Engineer: The target is a PqqD family protein from Deinococcus, possibly just one domain of it: MTRRCLRGASIVCGMDTKMIWTTTPEVMATELPDAVVILDEGGEMYQLSGVARAIWLALPADLETLTATVTAQFEVGVQAAQADISAFLSEMTQKGLLTQSG

The starting design is a 90-residue minibinder: QNFFKDQILASEEIIEVWKEKGFDEASEKAKNIMTFEERKEFTLDVLKENVSEEDYKKFKKIIDSLDPNDEEKSFLVFVIIFEIMEQLLQ

Structure prediction before any mutation:
């Protein structure tokens, strides 16, 4: 039984599934057979391969969708995938390549 | 006209090396293709005629941010800009 104890406590439990990660409009990217290449506004170049490439190509998406995408294509466990995807999304957001909305 | 076609073909060759051999080898091949100034002028001219004014401004901002002294990396950025433009036109 979910009891409403404090404002926001029950809402926090469900809000992570609605967070959508999106590529930043100012970056430009192109897909190559085994990579995605990203250019930011400062001329920095990023090359994504493997799992990172699969994540980028699945955007916009929430963590649940990205986890399903990764576990369907790669031999990784769900909990490990979620942790790695969350860290990757955080790093890319910190670099200004992704935004999140929820 | 022939100069511009040769530069486009060189860019396509670098992209093919990138696809087949990876970034490090593409970077090595790019070292001796064009000067930064030649590539910048050519690329801006082509972009201005082929993409929207909004996209041109984005590309120009990226190009203006490049370090002319890092010619290998800057040249690869120009090559990627052509690849992106080609995808936008499709």

Where does it sit?

Analyst: Against the target's strands, around Met28, Thr30, Val37, Leu39 and Met45, with Glu41 and Glu44 offering negative charge nearby. Nothing here has been made or tested, so all structures and binding effects are predictions. Each mutant is compared with the parent, the best binder design so far.

Engineer: Binder Lys19 rests on target Pro33, and binder Ile62, in helix 4, on target Met28 and Glu41. Is Lys19→Met with Ile62→His an upgrade?

Analyst: No, it's a predicted downgrade. The mutant has no reliable pose, so its contacts can't be read. Histidine may suit Met28 less than a hydrocarbon does, but either substitution could be responsible.

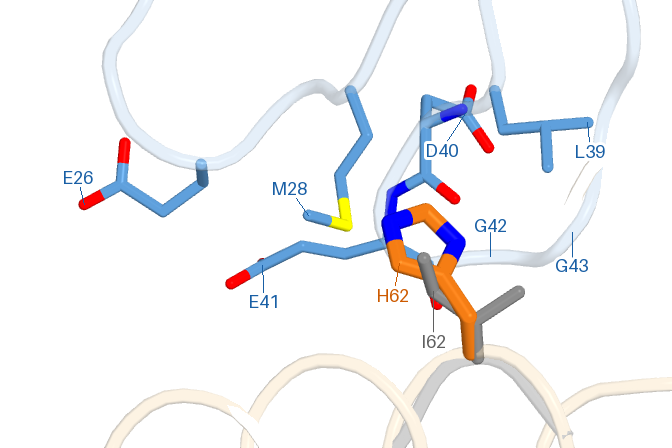
Ile62→His, overlaid on the parent's pose near target Met28, Leu39 and Glu41, with the old side chain gray, the new one orange and target residues blue. These views use one predicted model apiece and draw its polar contacts as dashes; the text goes by what most predictions agree on, which may be fewer bonds.

Engineer: Phe59, also in the binder's helix 4, lies against target Met28. Say I claim Phe59→His binds better. Do you agree?

Analyst: I disagree; it's predicted to bind worse, again with no dependable pose. Methionine's flexible, sulfur-containing side chain probably prefers the larger, less polar ring.

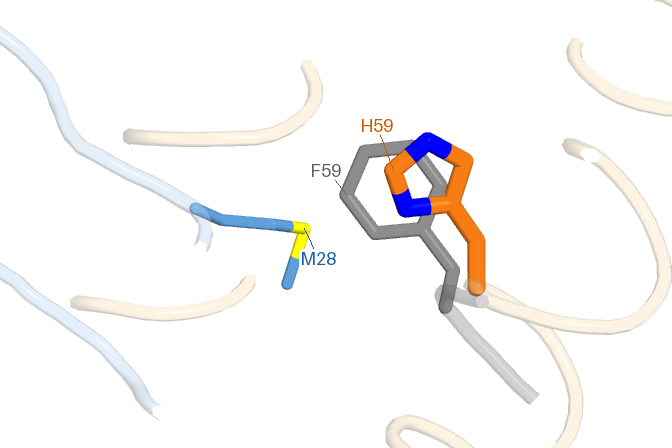
Phe59→His beside target Met28.

Engineer: I'm thinking about Ala26→Leu in the binder's helix 2, where the alanine has no lasting contact with the target. Worth it?

Analyst: Probably, yes. A large gain in binding is predicted, and this becomes the parent. The leucine makes no steady contact either, but the pose shifts. Binder Phe3 now meets Val76 and Asp84 of the target, with a backbone hydrogen bond to the latter. Binder Trp18 gives up target Val37, Met45 and Gln47. The bigger side chain may act indirectly, by altering the binder's own packing.

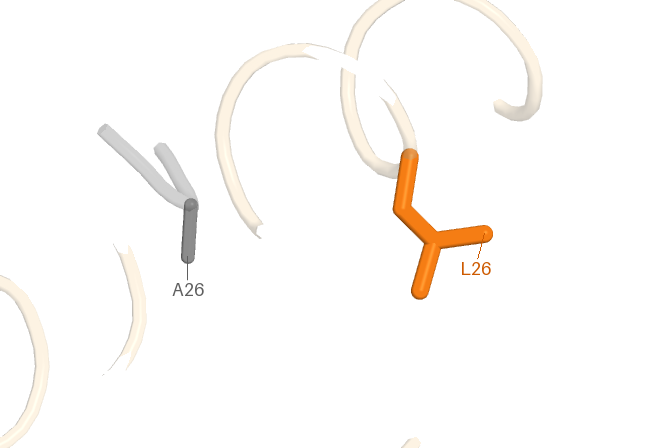
Ala26→Leu, with the old binder overlaid on the new pose and no target residue close enough to draw.

Engineer: Binder loop residue Leu66 just grazes target Gly43. After Leu66→Tyr, how does binding compare with the parent's?

Analyst: It's predicted to be far worse. The tyrosine lies against Gly43 and hydrogen-bonds to its backbone, and a few contacts form elsewhere. However, binder Ser11 and Ile15 lose their packing on target Met45, and binder Lys61 on target Glu41. Accommodating the ring may unsettle more than it adds.

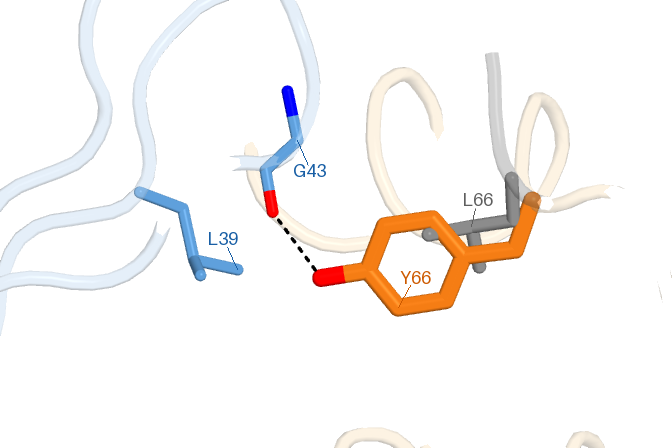
Leu66→Tyr near target Leu39 and Gly43.

Engineer: Binder Ala10, just before helix 1, touches target Tyr46. Ile14, within that helix, covers target Met45, Tyr46 and Gln47. Is Ala10→Gly with Ile14→Val an upgrade?

Analyst: Yes, a predicted upgrade, and both carry forward into the parent. The valine keeps the same partners, the glycine only brushes Met45 and Tyr46, and binder Trp18 regains its hydrogen bond to target Gln47. Smaller side chains may let the helix settle against the strand, though neither substitution can be credited alone.

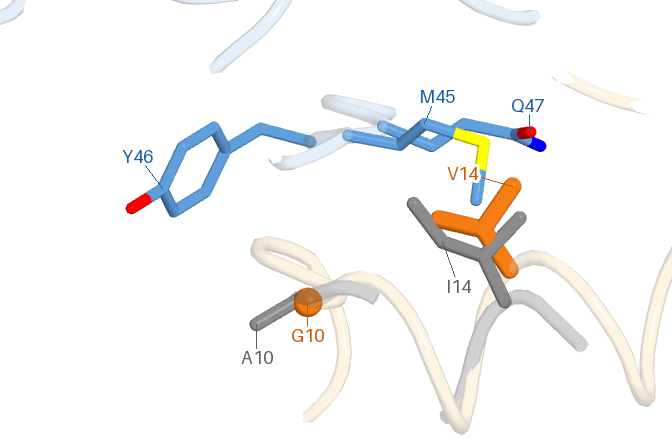
Ala10→Gly and Ile14→Val along target Met45, Tyr46 and Gln47.

Engineer: Leu76, in the binder's helix 5, presses on target Met45. Would you agree that Leu76→Asp makes a better binder?

Analyst: No, it's predicted to bind much worse, with no trustworthy pose. Burying a carboxylate against methionine would strip away its water without supplying a partner, which is a likely cause.

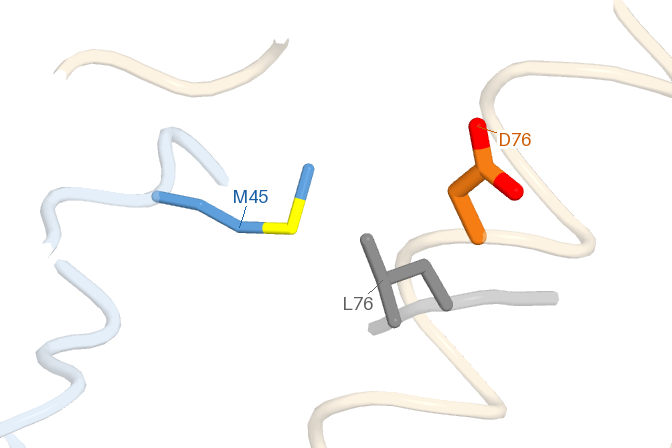
Leu76→Asp, overlaid on the parent's pose beside target Met45.

Engineer: In the same helix, binder Lys73 forms a salt bridge with target Glu44. Is Lys73→Leu worth trying?

Analyst: Probably not; binding is predicted to fall. Leucine can't pair with the glutamate and only skims target Gly43 and Met45. Binder Ser11 and Ile15 also slip off Met45, and binder Ile62 off target Glu41. The charge pair seems to help hold this edge in place.

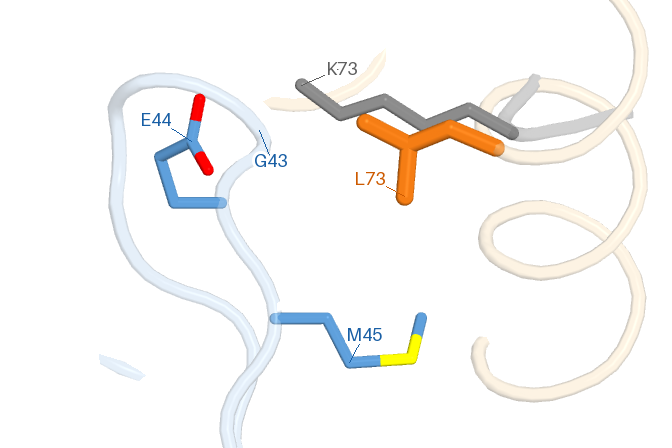
Lys73→Leu near target Gly43, Glu44 and Met45.

Engineer: Phe3, in the binder's N-terminal loop, nestles against target Val51, Val70, Val76 and Asp84. Binder Ser11 hydrogen-bonds to target Glu44 and the backbone of Met45. How does Phe3→Arg with Ser11→Lys compare?

Analyst: Its predicted binding is far weaker than the parent's. The arginine forms a salt bridge with Asp84 but leaves the valines, while the lysine loses the serine's hydrogen bonds. Binder Asn2 picks up target Ala87, Phe88 and Glu91, but binder Phe4 loses target Ala52. The new polar contacts apparently can't replace the nonpolar burial and close strand pairing.

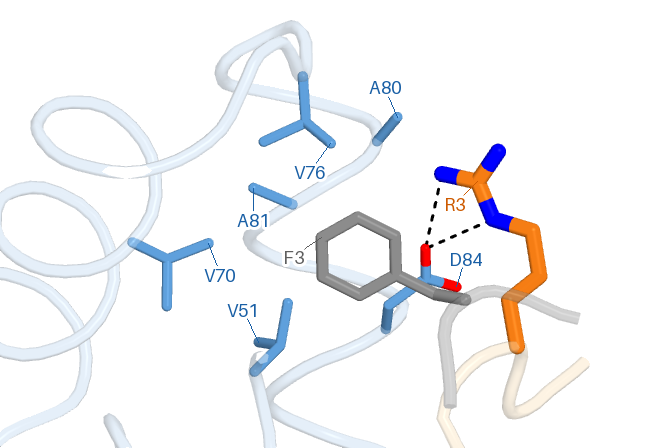
Phe3→Arg among target Val51, Val70, Val76 and Asp84.

Engineer: In this parent, binder Ile62 touches target Met28, Leu39 and Glu41, and binder Val77, in helix 5, touches target Leu39 and Met45. Is Ile62→Phe with Val77→Ala an upgrade?

Analyst: No, it's a large predicted downgrade. The phenylalanine keeps Met28 and Leu39 and trades Glu41 for Gly43, while the alanine hardly reaches Met45. Binder Lys73 gains contacts, but binder Val14 and Ile15 lose Met45. Added bulk in one place probably doesn't fill a gap in another, even though both new residues are nonpolar.

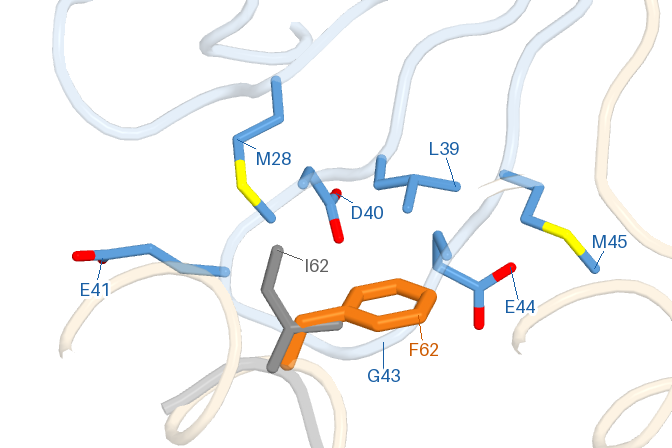
Ile62→Phe near target Met28, Leu39, Glu41 and Gly43.

Engineer: Leu88, at the end of the binder's helix 5, is only just in reach of target Met28. My claim is that Leu88→Ile binds better.

Analyst: I disagree; predicted binding is about equal, so the parent stays. Isoleucine makes the same glancing contact, and its different branching probably matters little out here.

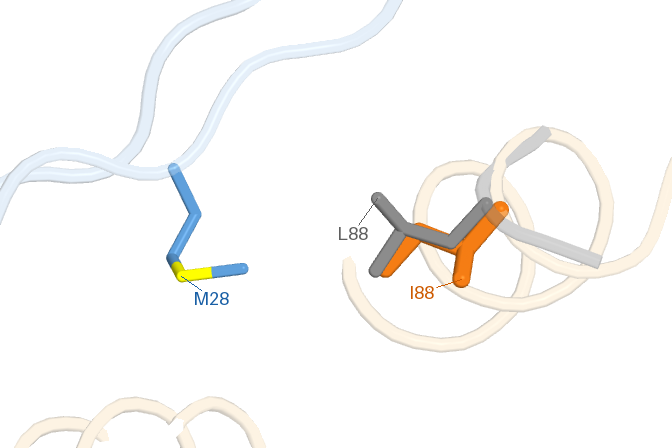
Leu88→Ile near target Met28.

Engineer: What about Ile15→His? That isoleucine, in the binder's helix 1, leans on target Met45. Worth it?

Analyst: Probably not, as weaker binding is expected. The histidine keeps no consistent contact with the target. A flat, polar ring seems a poor replacement in the nonpolar cluster around Met45.

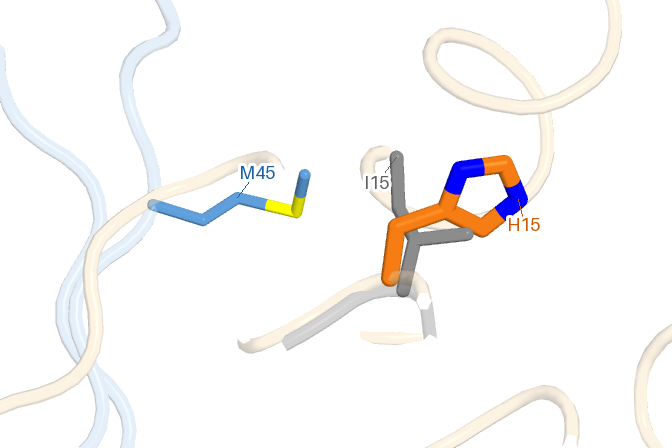
Ile15→His beside target Met45.

Engineer: Binder Phe4 sits among target Val51, Ala52, Ile55, Asp84, Ile85 and Phe88. In the same loop, Gln7 lies along target Ser49, Gly50 and Val51, hydrogen-bonding to the backbone of Ser49, Val51 and Ala52. How does Phe4→Leu with Gln7→Asn compare?

Analyst: It's predicted to bind comparably, and the parent stays. The leucine keeps all those neighbors except Ile85. The asparagine packs on Ser49 and Ala52 and preserves the hydrogen bonds. Keeping a nonpolar plug and an amide appears to be enough.

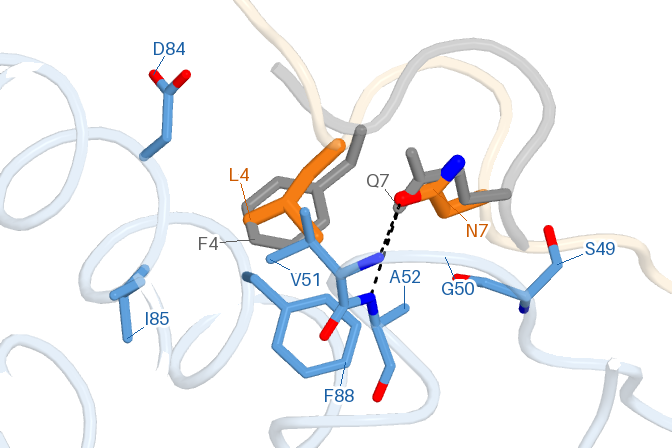
Phe4→Leu and Gln7→Asn near target Ser49, Val51, Ala52, Ile85 and Phe88.

Engineer: In helix 5, binder Ile80 covers target Val37, Leu39 and Met45, and binder Glu83 lightly touches target Thr30. Is Ile80→Glu with Glu83→Arg an upgrade?

Analyst: No, a steep downgrade is predicted. The new glutamate hydrogen-bonds to Thr30 and the arginine packs against it, but binder Ser11 and Val14 lose their packing on Met45. The glutamate still lies on the isoleucine's nonpolar patch, so buried charge is a plausible cost, though the arginine may contribute.

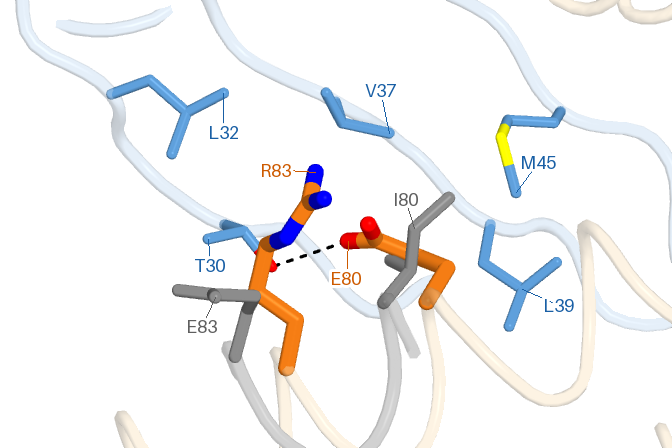
Ile80→Glu and Glu83→Arg near target Thr30, Val37, Leu39 and Met45.

Engineer: Binder loop residue Ile8 contacts target Leu48 and Phe88. Suppose Ile8→His is paired with Ile80→Val, on that Val37, Leu39 and Met45 patch. A better binder: agree or disagree?

Analyst: Disagree; the prediction is worse binding. The histidine keeps Phe88 and hydrogen-bonds to target Glu91, but leaves Leu48. The shorter valine misses Met45, and binder Val14 and Ile15 lose it too. Reduced nonpolar coverage at either position could explain the drop.

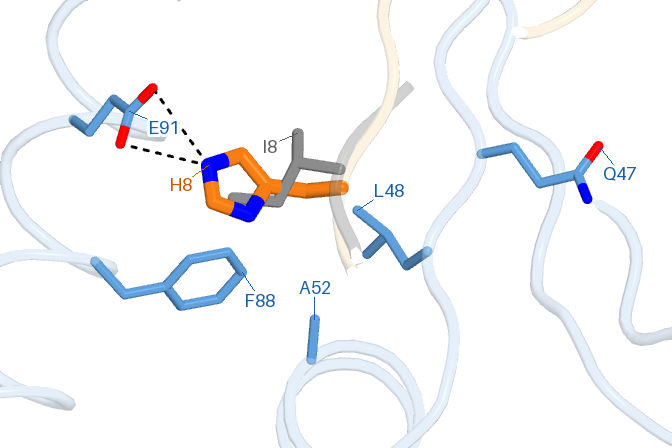
Ile8→His near target Leu48, Phe88 and Glu91.

Engineer: Take binder Gln7, bonded to the target backbone at Ser49, Val51 and Ala52, and binder Ile62, on target Met28, Leu39 and Glu41. Is Gln7→Thr with Ile62→Asn worthwhile?

Analyst: Probably not; predicted binding falls sharply. The threonine holds Ser49 but loses the bonds to Val51 and Ala52, which both amides at position 7 could make. Asn62 exchanges its packing for a hydrogen bond to the backbone of target Asp40. Either loss may matter.

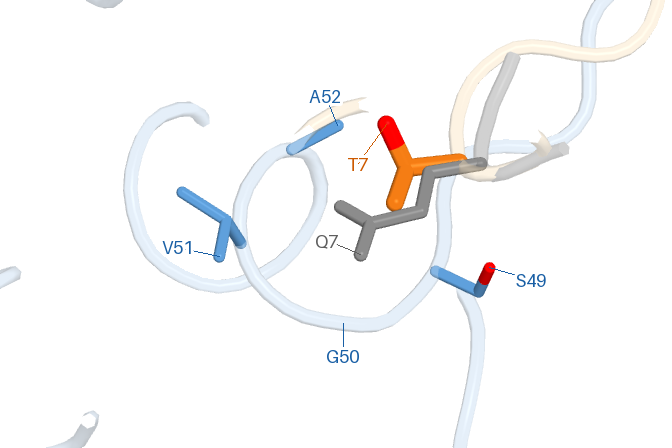
Gln7→Thr along target Ser49, Gly50, Val51 and Ala52.

Engineer: Binder Ile8 rests on target Leu48 and Phe88, and binder Ser11 bonds to target Glu44 and Met45. Where do Ile8→Arg and Ser11→Leu together leave binding?

Analyst: Far below the parent's, by prediction. The arginine keeps Leu48 and forms a salt bridge with target Glu91, but loses Phe88. The leucine retains packing and backbone pairing with Met45, yet lacks a hydroxyl for the other hydrogen bonds. As with histidine at position 8, reaching Glu91 doesn't seem to offset what the mutant gives up.

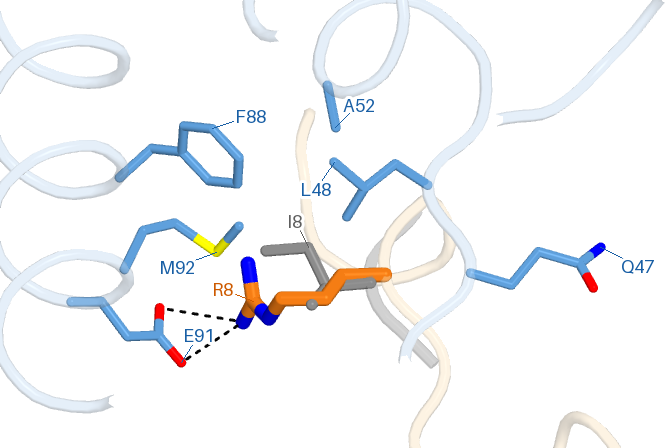
Ile8→Arg near target Leu48, Phe88 and Glu91.

Engineer: Which design comes out best overall?

Analyst: The one carrying Ala26→Leu, Ala10→Gly and Ile14→Val. It has a confidently modelled interface and is predicted to bind far better than the starting design: QNFFKDQILGSEEVIEVWKEKGFDELSEKAKNIMTFEERKEFTLDVLKENVSEEDYKKFKKIIDSLDPNDEEKSFLVFVIIFEIMEQLLQ

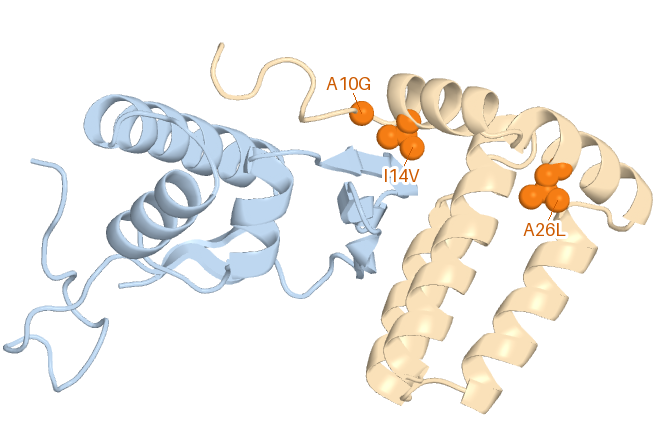
The final complex, with the target pale blue, the binder pale orange and the side chains that differ from the start as orange spheres.

Engineer: So what does this target want from a binder?

Analyst: The predictions favor nonpolar cover over its strands. Binder Val14, Ile15, Leu76, Val77 and Ile80 surround target Met45, while binder Phe59, Ile62 and Ile84 meet target Met28. Against the target's helices, they favor binder Phe3, phenylalanine or leucine at position 4, and Ile8.

They also favor well-placed polar groups: an amide at binder position 7 for the target backbone, and binder Ser11 and Lys73 for target Glu44. Away from direct contact, leucine beats alanine at binder position 26, and the smaller pair Gly10 and Val14 helps beside the strand. Several of these preferences rest on paired substitutions, so they are less certain.

Avoid charged or polar side chains on the nonpolar patches, and extra bulk that pulls the binder off target Met45. In these models, a new hydrogen bond or salt bridge doesn't make up for lost packing.